Biochemist: Our target is a DUF4303 domain-containing protein from Rothia: MLQKMVTEAVIHDFYGLQKLAGEKTIYGCALVTDSDFGSVFMSMNTVREAGDPTSYDWDIYSWEYTNGQLNNSKLPGVSKELWRLLDRSGDSLQDTVLPVFVQALKHLQQDVARTGCDTDTICFFITITDDDNAENIENMTARDINSGRTLNAFLTRP

The starting design is an 85-residue minibinder: VYMNDEQWRILQNFLQALEILEEKYKAAKKRYDETGDEEALKEMFELSNAFGATATDLRKALLSMLSKEDAEMLFNRFIRRVLRL

Backbone model:
Amino acid sequence: MLQKMVTEAVIHDFYGLQKLAGEKTIYGCALVTDSDFGSVFMSMNTVREAGDPTSYDWDIYSWEYTNGQLNNSKLPGVSKELWRLLDRSGDSLQDTVLPVFVQALKHLQQDVARTGCDTDTICFFITITDDDNAENIENMTARDINSGRTLNAFLTRP
Amino acid sequence: VYMNDEQWRILQNFLQALEILEEKYKAAKKRYDETGDEEALKEMFELSNAFGATATDLRKALLSMLSKEDAEMLFNRFIRRVLRL
């Protein structure tokens, strides 16, 4: 089932990136897809010390960590399945796949909280490449997943 | 077209890199178009060169794994998706 596959891959790759980042403070984690939802990668960013989140960099394409840096990343397997589904559909998978991505990030947030991490310091969201609607999707998914002052800083980003 | 999981992972890494480069290029182009910022123009040229080099490496990877016909077909599909053509 697609939901289980995506959730497992998202959790696996997040912890892989967290290990790669070491002691740095994670403040943002995004799933990045295209407007057809036929692929996905994870982007993540950190600061050396937690500070005022209104000063954080929210340009995910400048962020330091992506799942491609992991030798054992699982998100490419998700992209393989999404590509197969898109080829069969011939039409955007947004209505089917966007809720799956949101639910996966909600599950990740709950899993991270169980490890004692203050998830109010991390903003999780979905974005799409090359789409005028990207900001709306980013804001909508961030509101659905997160709470706290890092979310508020994200929503008021320049 | 069949690729094993390792081949697919390698190709997805190329596609990720191309997507990031294209989004950075579009952001630099927007800054140049809106402000005339010469640093943005310089970024556009650097990003375009990096994109071309990465696309060449993707094409080589596909040719090493597939028939010429399949590699060309998938390369064109990947590039058209990244550029939204």
């Amino acid at each position: 089932m697609l939901q289980k596959m995506v959730t497992e891959a998202v959790i696996h790759d997040f912890y892989g990136l967290q290990k790669l980042a070491g002691e740095k403070t994670i403040y943002g984690c995004a799933l990045v897809t295209d407007s057809d939802f036929g692929s996905v990668f994870m982007s993540m960013n950190t600061v050396r010390e937690a500070g005022d989140p209104t000063s954080y960099d929210w340009d995910i394409y400048s962020w330091e960590y992506t799942n491609g840096q992991l030798n054992n990343s699982k998100l490419p397997g998700v992209s393989k399945e999404l590509w197969r589904l898109l080829d069969r559909s011939g039409d955007s998978l947004q209505d089917t796949v966007l809720p799956v991505f949101v639910q996966a990030l909600k599950h990740l947030q709950q899993d991270v909280a169980r490890t004692g991490c203050d998830t109010d310091t991390i903003c999780f969201f979905i974005t799409i490449t090359d789409d005028d609607n990207a900001e709306n999707i980013e804001n909508m998914t961030a509101r659905d997943i997160n709470s706290g002052r890092t979310l508020n800083a994200f929503l008021t980003r320049p | 077209v069949y690729m094993n999981d390792e081949q697919w992972r390698i190709l997805q890494n190329f596609l990720q890199a191309l997507e990031i480069l294209e989004e950075k290029y579009k952001a630099a182009k927007k800054r140049y178009d809106e402000t005339g910022d010469e640093e943005a123009l310089k970024e556009m040229f650097e990003l375009s060169n990096a994109f071309g080099a990465t696309a060449t490496d993707l094409r080589k990877a596909l040719l090493s794994m597939l028939s010429k016909e399949d590699a060309e077909m998938l390369f064109n599909r990947f590039i058209r998706r990244v550029l939204r053509l």

Where do they meet?

Structural biologist: The binder's first helix runs from the target's Pro76, Lys80 and Trp83, past Phe41, to Tyr61, Thr129 and Asp130. Its third helix and tail face the target's Trp83 and the acidic Asp34, Asp87 and Asp130. Every structure and binding outcome here is computed, not measured.

Biochemist: Call the best design so far the incumbent. Binder Arg77 and Arg81, in the third helix, lie against target Trp83 and form salt bridges to Asp87 and Asp34, respectively. With Arg77Gly and Arg81Asp, should we expect improvement?

Structural biologist: No, expect a decline. The candidate has no reliable predicted placement. Glycine removes a side chain and aspartate brings negative charge toward an acid, so either swap could be responsible.

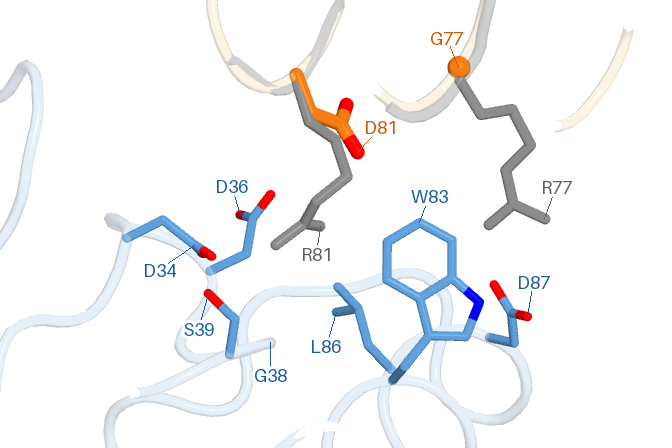
Arg77Gly and Arg81Asp overlaid on the earlier pose near target Asp34, Trp83 and Asp87, with old side chains gray, new ones orange and target residues blue. Only one of the repeated predictions is pictured each time, with dashes for its possible hydrogen bonds; only those that persist from model to model count as bonds in the text.

Biochemist: In the binder's first helix, Arg9 touches target Pro76 and Lys26 pairs with target Asp130. Is the Arg9Tyr, Lys26Asn candidate a stronger binder?

Structural biologist: No, it's predicted to be weaker. Its contacts are uncertain, but removing two positive charges may be costly at a largely acidic site.

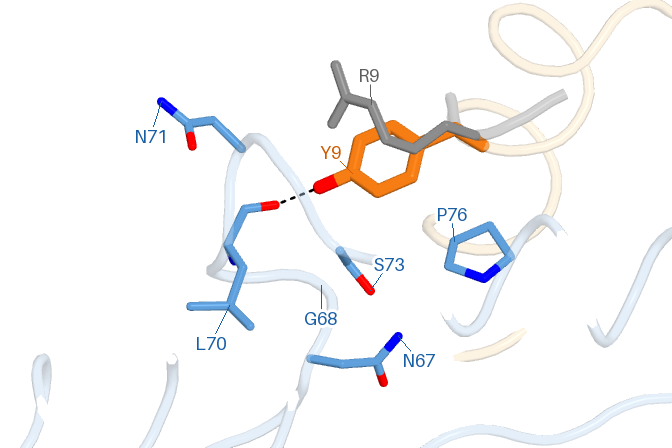
Arg9Tyr near target Asn71 and Pro76.

Biochemist: Binder Glu23 touches target Tyr61 and Thr129 and hydrogen-bonds to the backbone of Asp130, despite their like charges. Where does Glu23Asp land when combined with Lys26Arg at the neighboring salt bridge?

Structural biologist: Below the incumbent in the predictions, with no dependable pose. Both swaps preserve charge, which suggests that reach or shape matters at one or both positions.

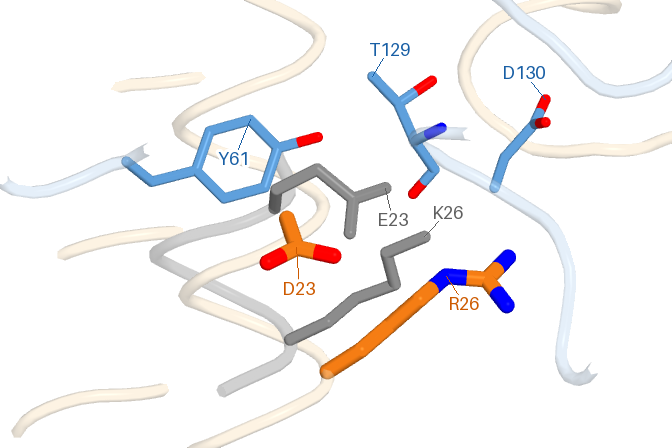
Glu23Asp and Lys26Arg near target Tyr61, Thr129 and Asp130.

Biochemist: Binder Asp5, early in the first helix, forms a salt bridge with target Lys80. Should we expect Asp5Lys to help?

Structural biologist: No, expect weaker binding. The model cannot place it confidently. The likely cause is that an attractive pair becomes two repelling lysines.

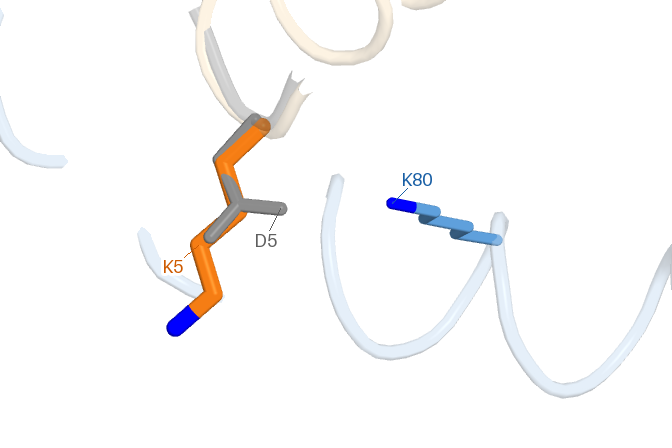
Asp5Lys overlaid on the earlier pose beside target Lys80.

Biochemist: Arg84, in the binder's tail, pairs with target Asp130. Does Arg84Gln, together with Asp5Gln opposite target Lys80, make a stronger binder?

Structural biologist: No, a weaker one is predicted, and its position is unresolved. Glutamine can hydrogen-bond but cannot form either salt bridge, which probably matters, though the two effects can't be separated.

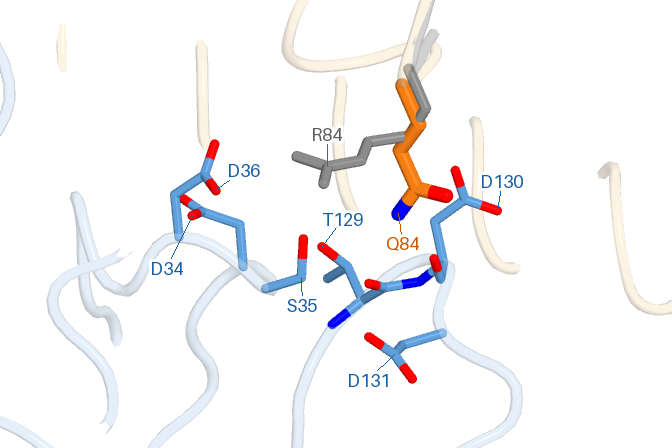
Arg84Gln overlaid on the earlier pose near target Asp34, Asp36 and Asp130.

Biochemist: Gln12, in the binder's first helix, rests against target Pro76 and Ser79. Where does Gln12Met land?

Structural biologist: Above the incumbent in predicted binding, so it takes over. Methionine touches the same residues, and its flexible, nonpolar chain plausibly suits the proline ring better. Binder Glu19 also now sits near target Asp34, a like-charge pairing that is apparently tolerated.

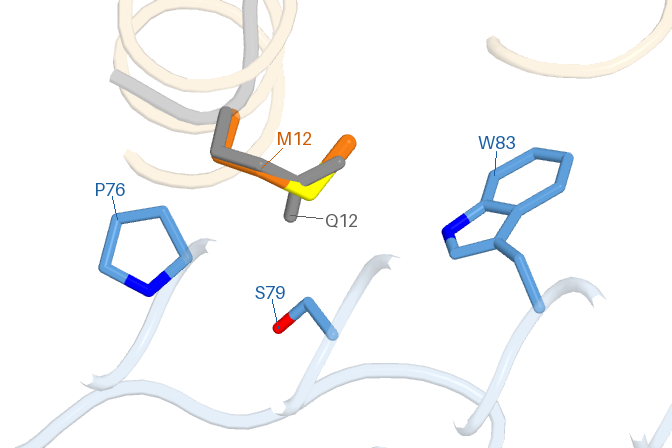
Gln12Met near target Pro76, Ser79 and Trp83.

Biochemist: Take that methionine and binder Arg81, which now touches target Gly38 as well as Trp83 and Asp34. If we introduced Met12Asp and Arg81Glu, should the binder improve?

Structural biologist: No, expect a steep decline, with no trustworthy pose. One carboxylate would face the target's nonpolar Pro76, and the other would likely repel its Asp34. Either could do the damage.

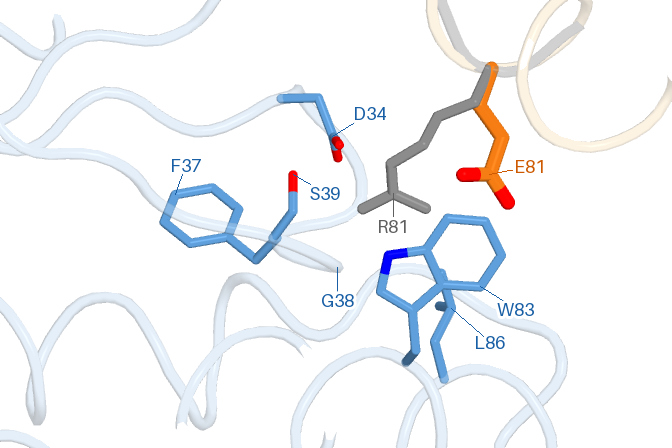
Arg81Glu overlaid on the earlier pose near target Asp34, Gly38 and Trp83.

Biochemist: Along the first helix, binder Gln16 touches target Phe41 and hydrogen-bonds to Thr66, while binder Lys24 lies against target Tyr61. Is the Gln16Asn, Lys24Arg candidate stronger?

Structural biologist: Yes, it's predicted to be stronger, and both swaps carry forward. Asn16 keeps the Phe41 contact without the hydrogen bond, Arg24 stays on Tyr61, and binder Ile20 now reaches that ring too. Closer packing around the aromatics may explain it, but neither swap can take sole credit.

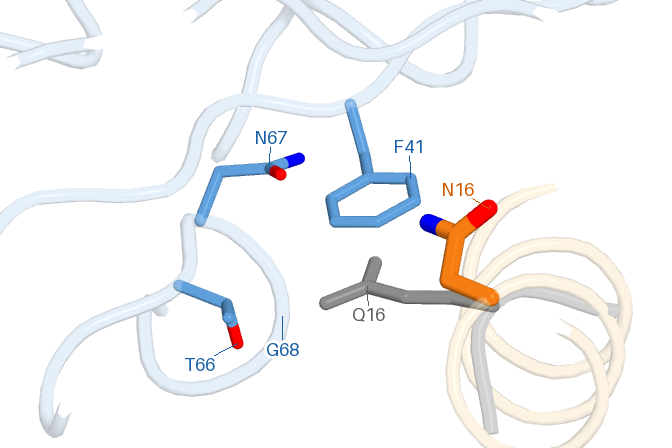
Gln16Asn near target Phe41 and Thr66.

Biochemist: Binder Lys26 still pairs with target Asp130. Where does Lys26His alone land?

Structural biologist: Below the incumbent, as modelled. Histidine makes no lasting target contact, and binder Ile20 loses target Tyr61. Being shorter and mostly neutral, histidine is probably a poor substitute in that salt bridge.

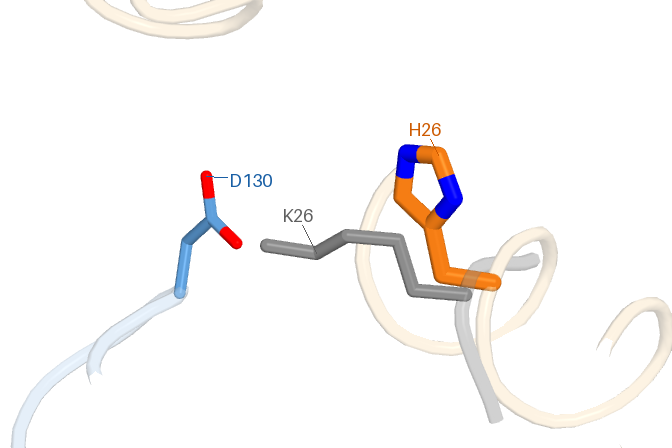
Lys26His beside target Asp130.

Biochemist: In the incumbent, Met12 touches target Pro76, Ser79 and Trp83. Should we expect a gain from Met12Tyr plus Lys26Gln opposite target Asp130?

Structural biologist: No, expect a large loss. No convincing arrangement emerges. A rigid ring may not fit where methionine does, and glutamine gives up the charge pairing, but their shares are unknown.

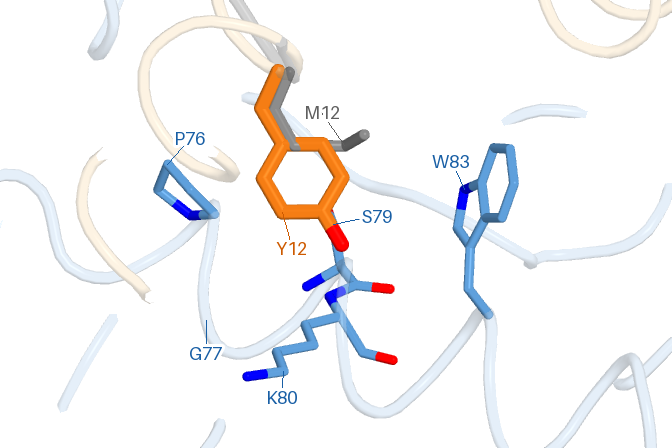
Met12Tyr overlaid on the earlier pose near target Pro76, Ser79 and Trp83.

Biochemist: Phe78, in the binder's third helix, leans on target Trp83. Is Phe78Val a stronger binder?

Structural biologist: Yes, stronger by prediction, and it becomes the incumbent. Valine has no consistent target contact, but binder Leu11 now meets Trp83. Perhaps removing the bulky ring lets the first helix settle against the tryptophan.

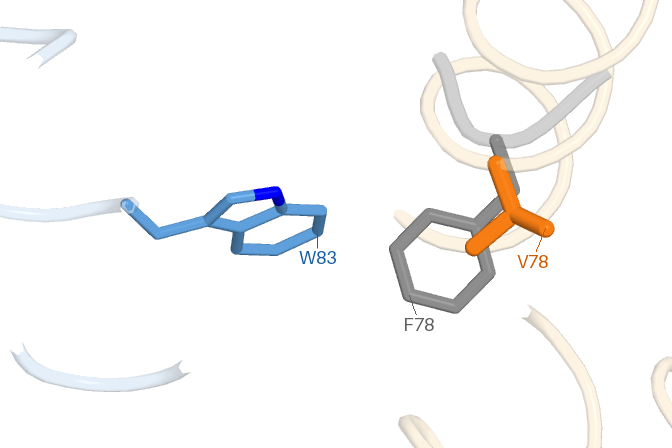
Phe78Val near target Trp83.

Biochemist: In the binder's first helix, Leu15 only grazes target Ser39, and Glu22 has no regular partner on the target. Where does Leu15His with Glu22Lys land?

Structural biologist: Far above the incumbent in the predictions, so both are kept. His15 still just brushes Ser39, and Lys22 skims target Thr129 and Asp130. Elsewhere, binder Glu19 gains contact with Thr129, and binder Arg84 forms a salt bridge with target Asp36. Reversing a negative charge near an acidic loop may help, but these light contacts don't fully explain the gain, and neither swap is isolated.

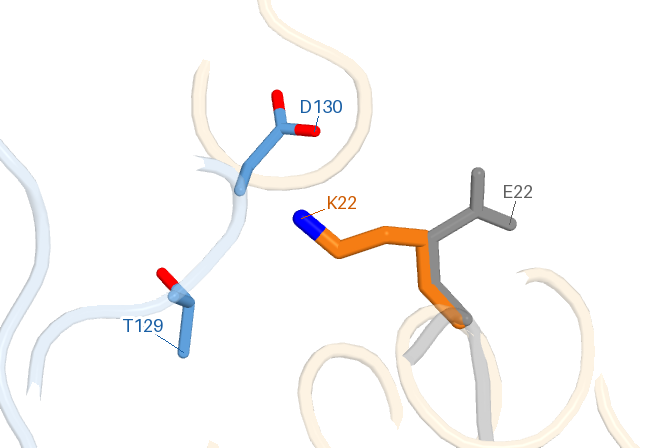
Glu22Lys near target Thr129 and Asp130.

Biochemist: Binder Leu74, in the third helix, hardly reaches target Trp83. Should we expect Leu74Trp to improve things?

Structural biologist: No, expect no meaningful change, and the incumbent stays. The new ring lies against Trp83 and binder Arg84 touches target Asp34, but binder Leu11 loses its Trp83 contact. The gains and loss may cancel.

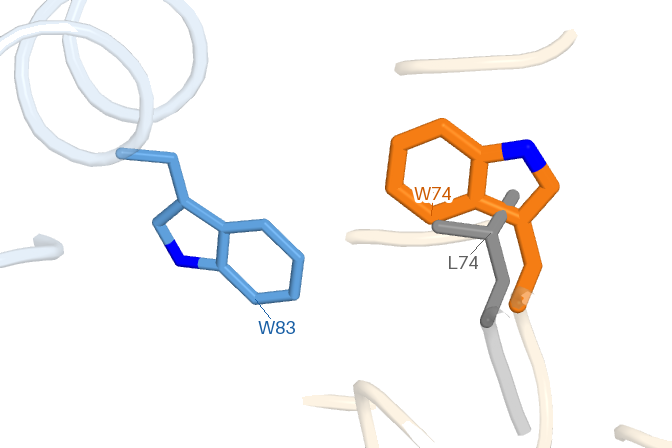
Leu74Trp near target Trp83.

Biochemist: Binder Arg77 still lies against target Trp83 and pairs with Asp87. Is Arg77His stronger?

Structural biologist: No, it's predicted to bind about as well, so arginine stays. Histidine keeps the Trp83 contact and adds a hydrogen bond to it, possibly offsetting the lost salt bridge. Binder Arg81 also loses touch with target Gly38.

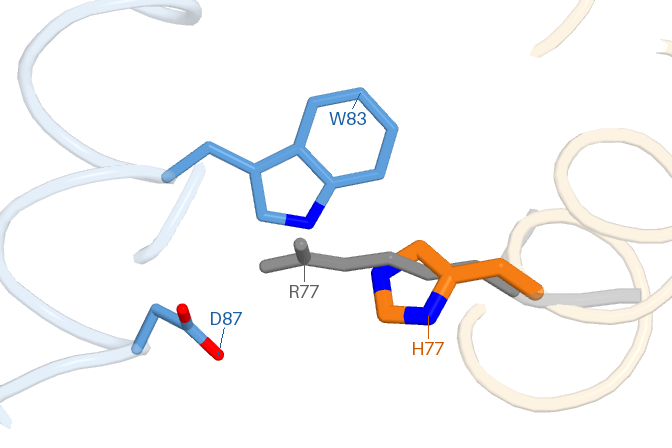
Arg77His near target Trp83 and Asp87.

Biochemist: Ala27, in the binder's first helix, makes no sustained target contact. Where does Ala27Lys land?

Structural biologist: On par in predicted binding, and it isn't kept. Lysine reaches target Asp59 and forms a salt bridge. That pairing may only just repay the cost of shedding water and restraining a flexible side chain.

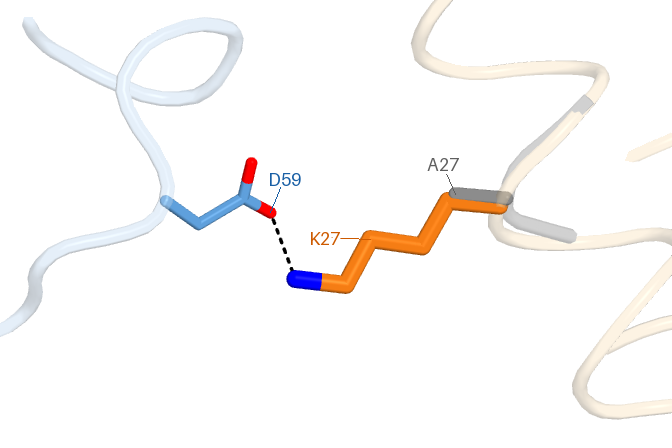
Ala27Lys beside target Asp59.

Biochemist: Which design comes out best overall?

Structural biologist: The one carrying Gln12Met, Leu15His, Gln16Asn, Glu22Lys, Lys24Arg and Phe78Val, predicted to bind far better than the start and with a confidently modelled interface: VYMNDEQWRILMNFHNALEILKERYKAAKKRYDETGDEEALKEMFELSNAFGATATDLRKALLSMLSKEDAEMLFNRVIRRVLRL

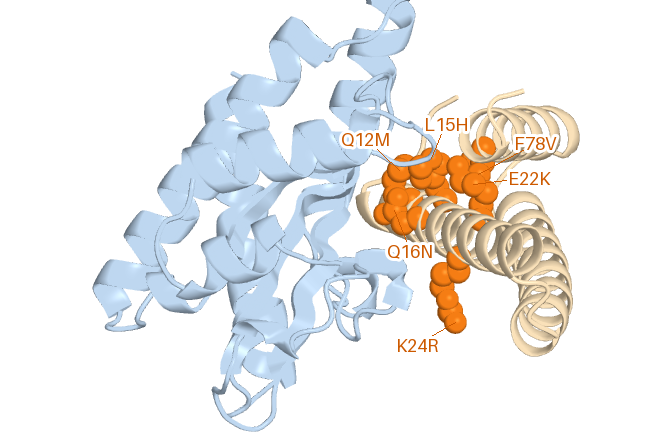
The final complex, with the target pale blue, the binder pale orange and side chains that differ from the start as orange spheres.

Biochemist: So what does this target want from a binder?

Structural biologist: The predictions favor well-fitted packing on the target's Pro76 and Trp83, supplied by binder Trp8, Leu11 and a flexible, nonpolar Met12, with valine preferred over phenylalanine at binder position 78. Binder Asn16, Ile20 and Arg24 cover the target's Phe41 and Tyr61, and binder Glu23 reaches the backbone of target Asp130.

They also favor positive side chains facing the target's acids, at binder positions 26, 81 and 84 and perhaps 22, though only position 26 has a single swap to support it. Binder position 77 accepts arginine or histidine against target Trp83, while position 5 does better with aspartate than lysine.

They argue against acids at binder positions 12 and 81, tyrosine at 12 and a shorter side chain at 23, although each warning comes from paired swaps. Nor do they reward every added contact, since tryptophan at 74 and lysine at 27 both reach the target without improving predicted binding.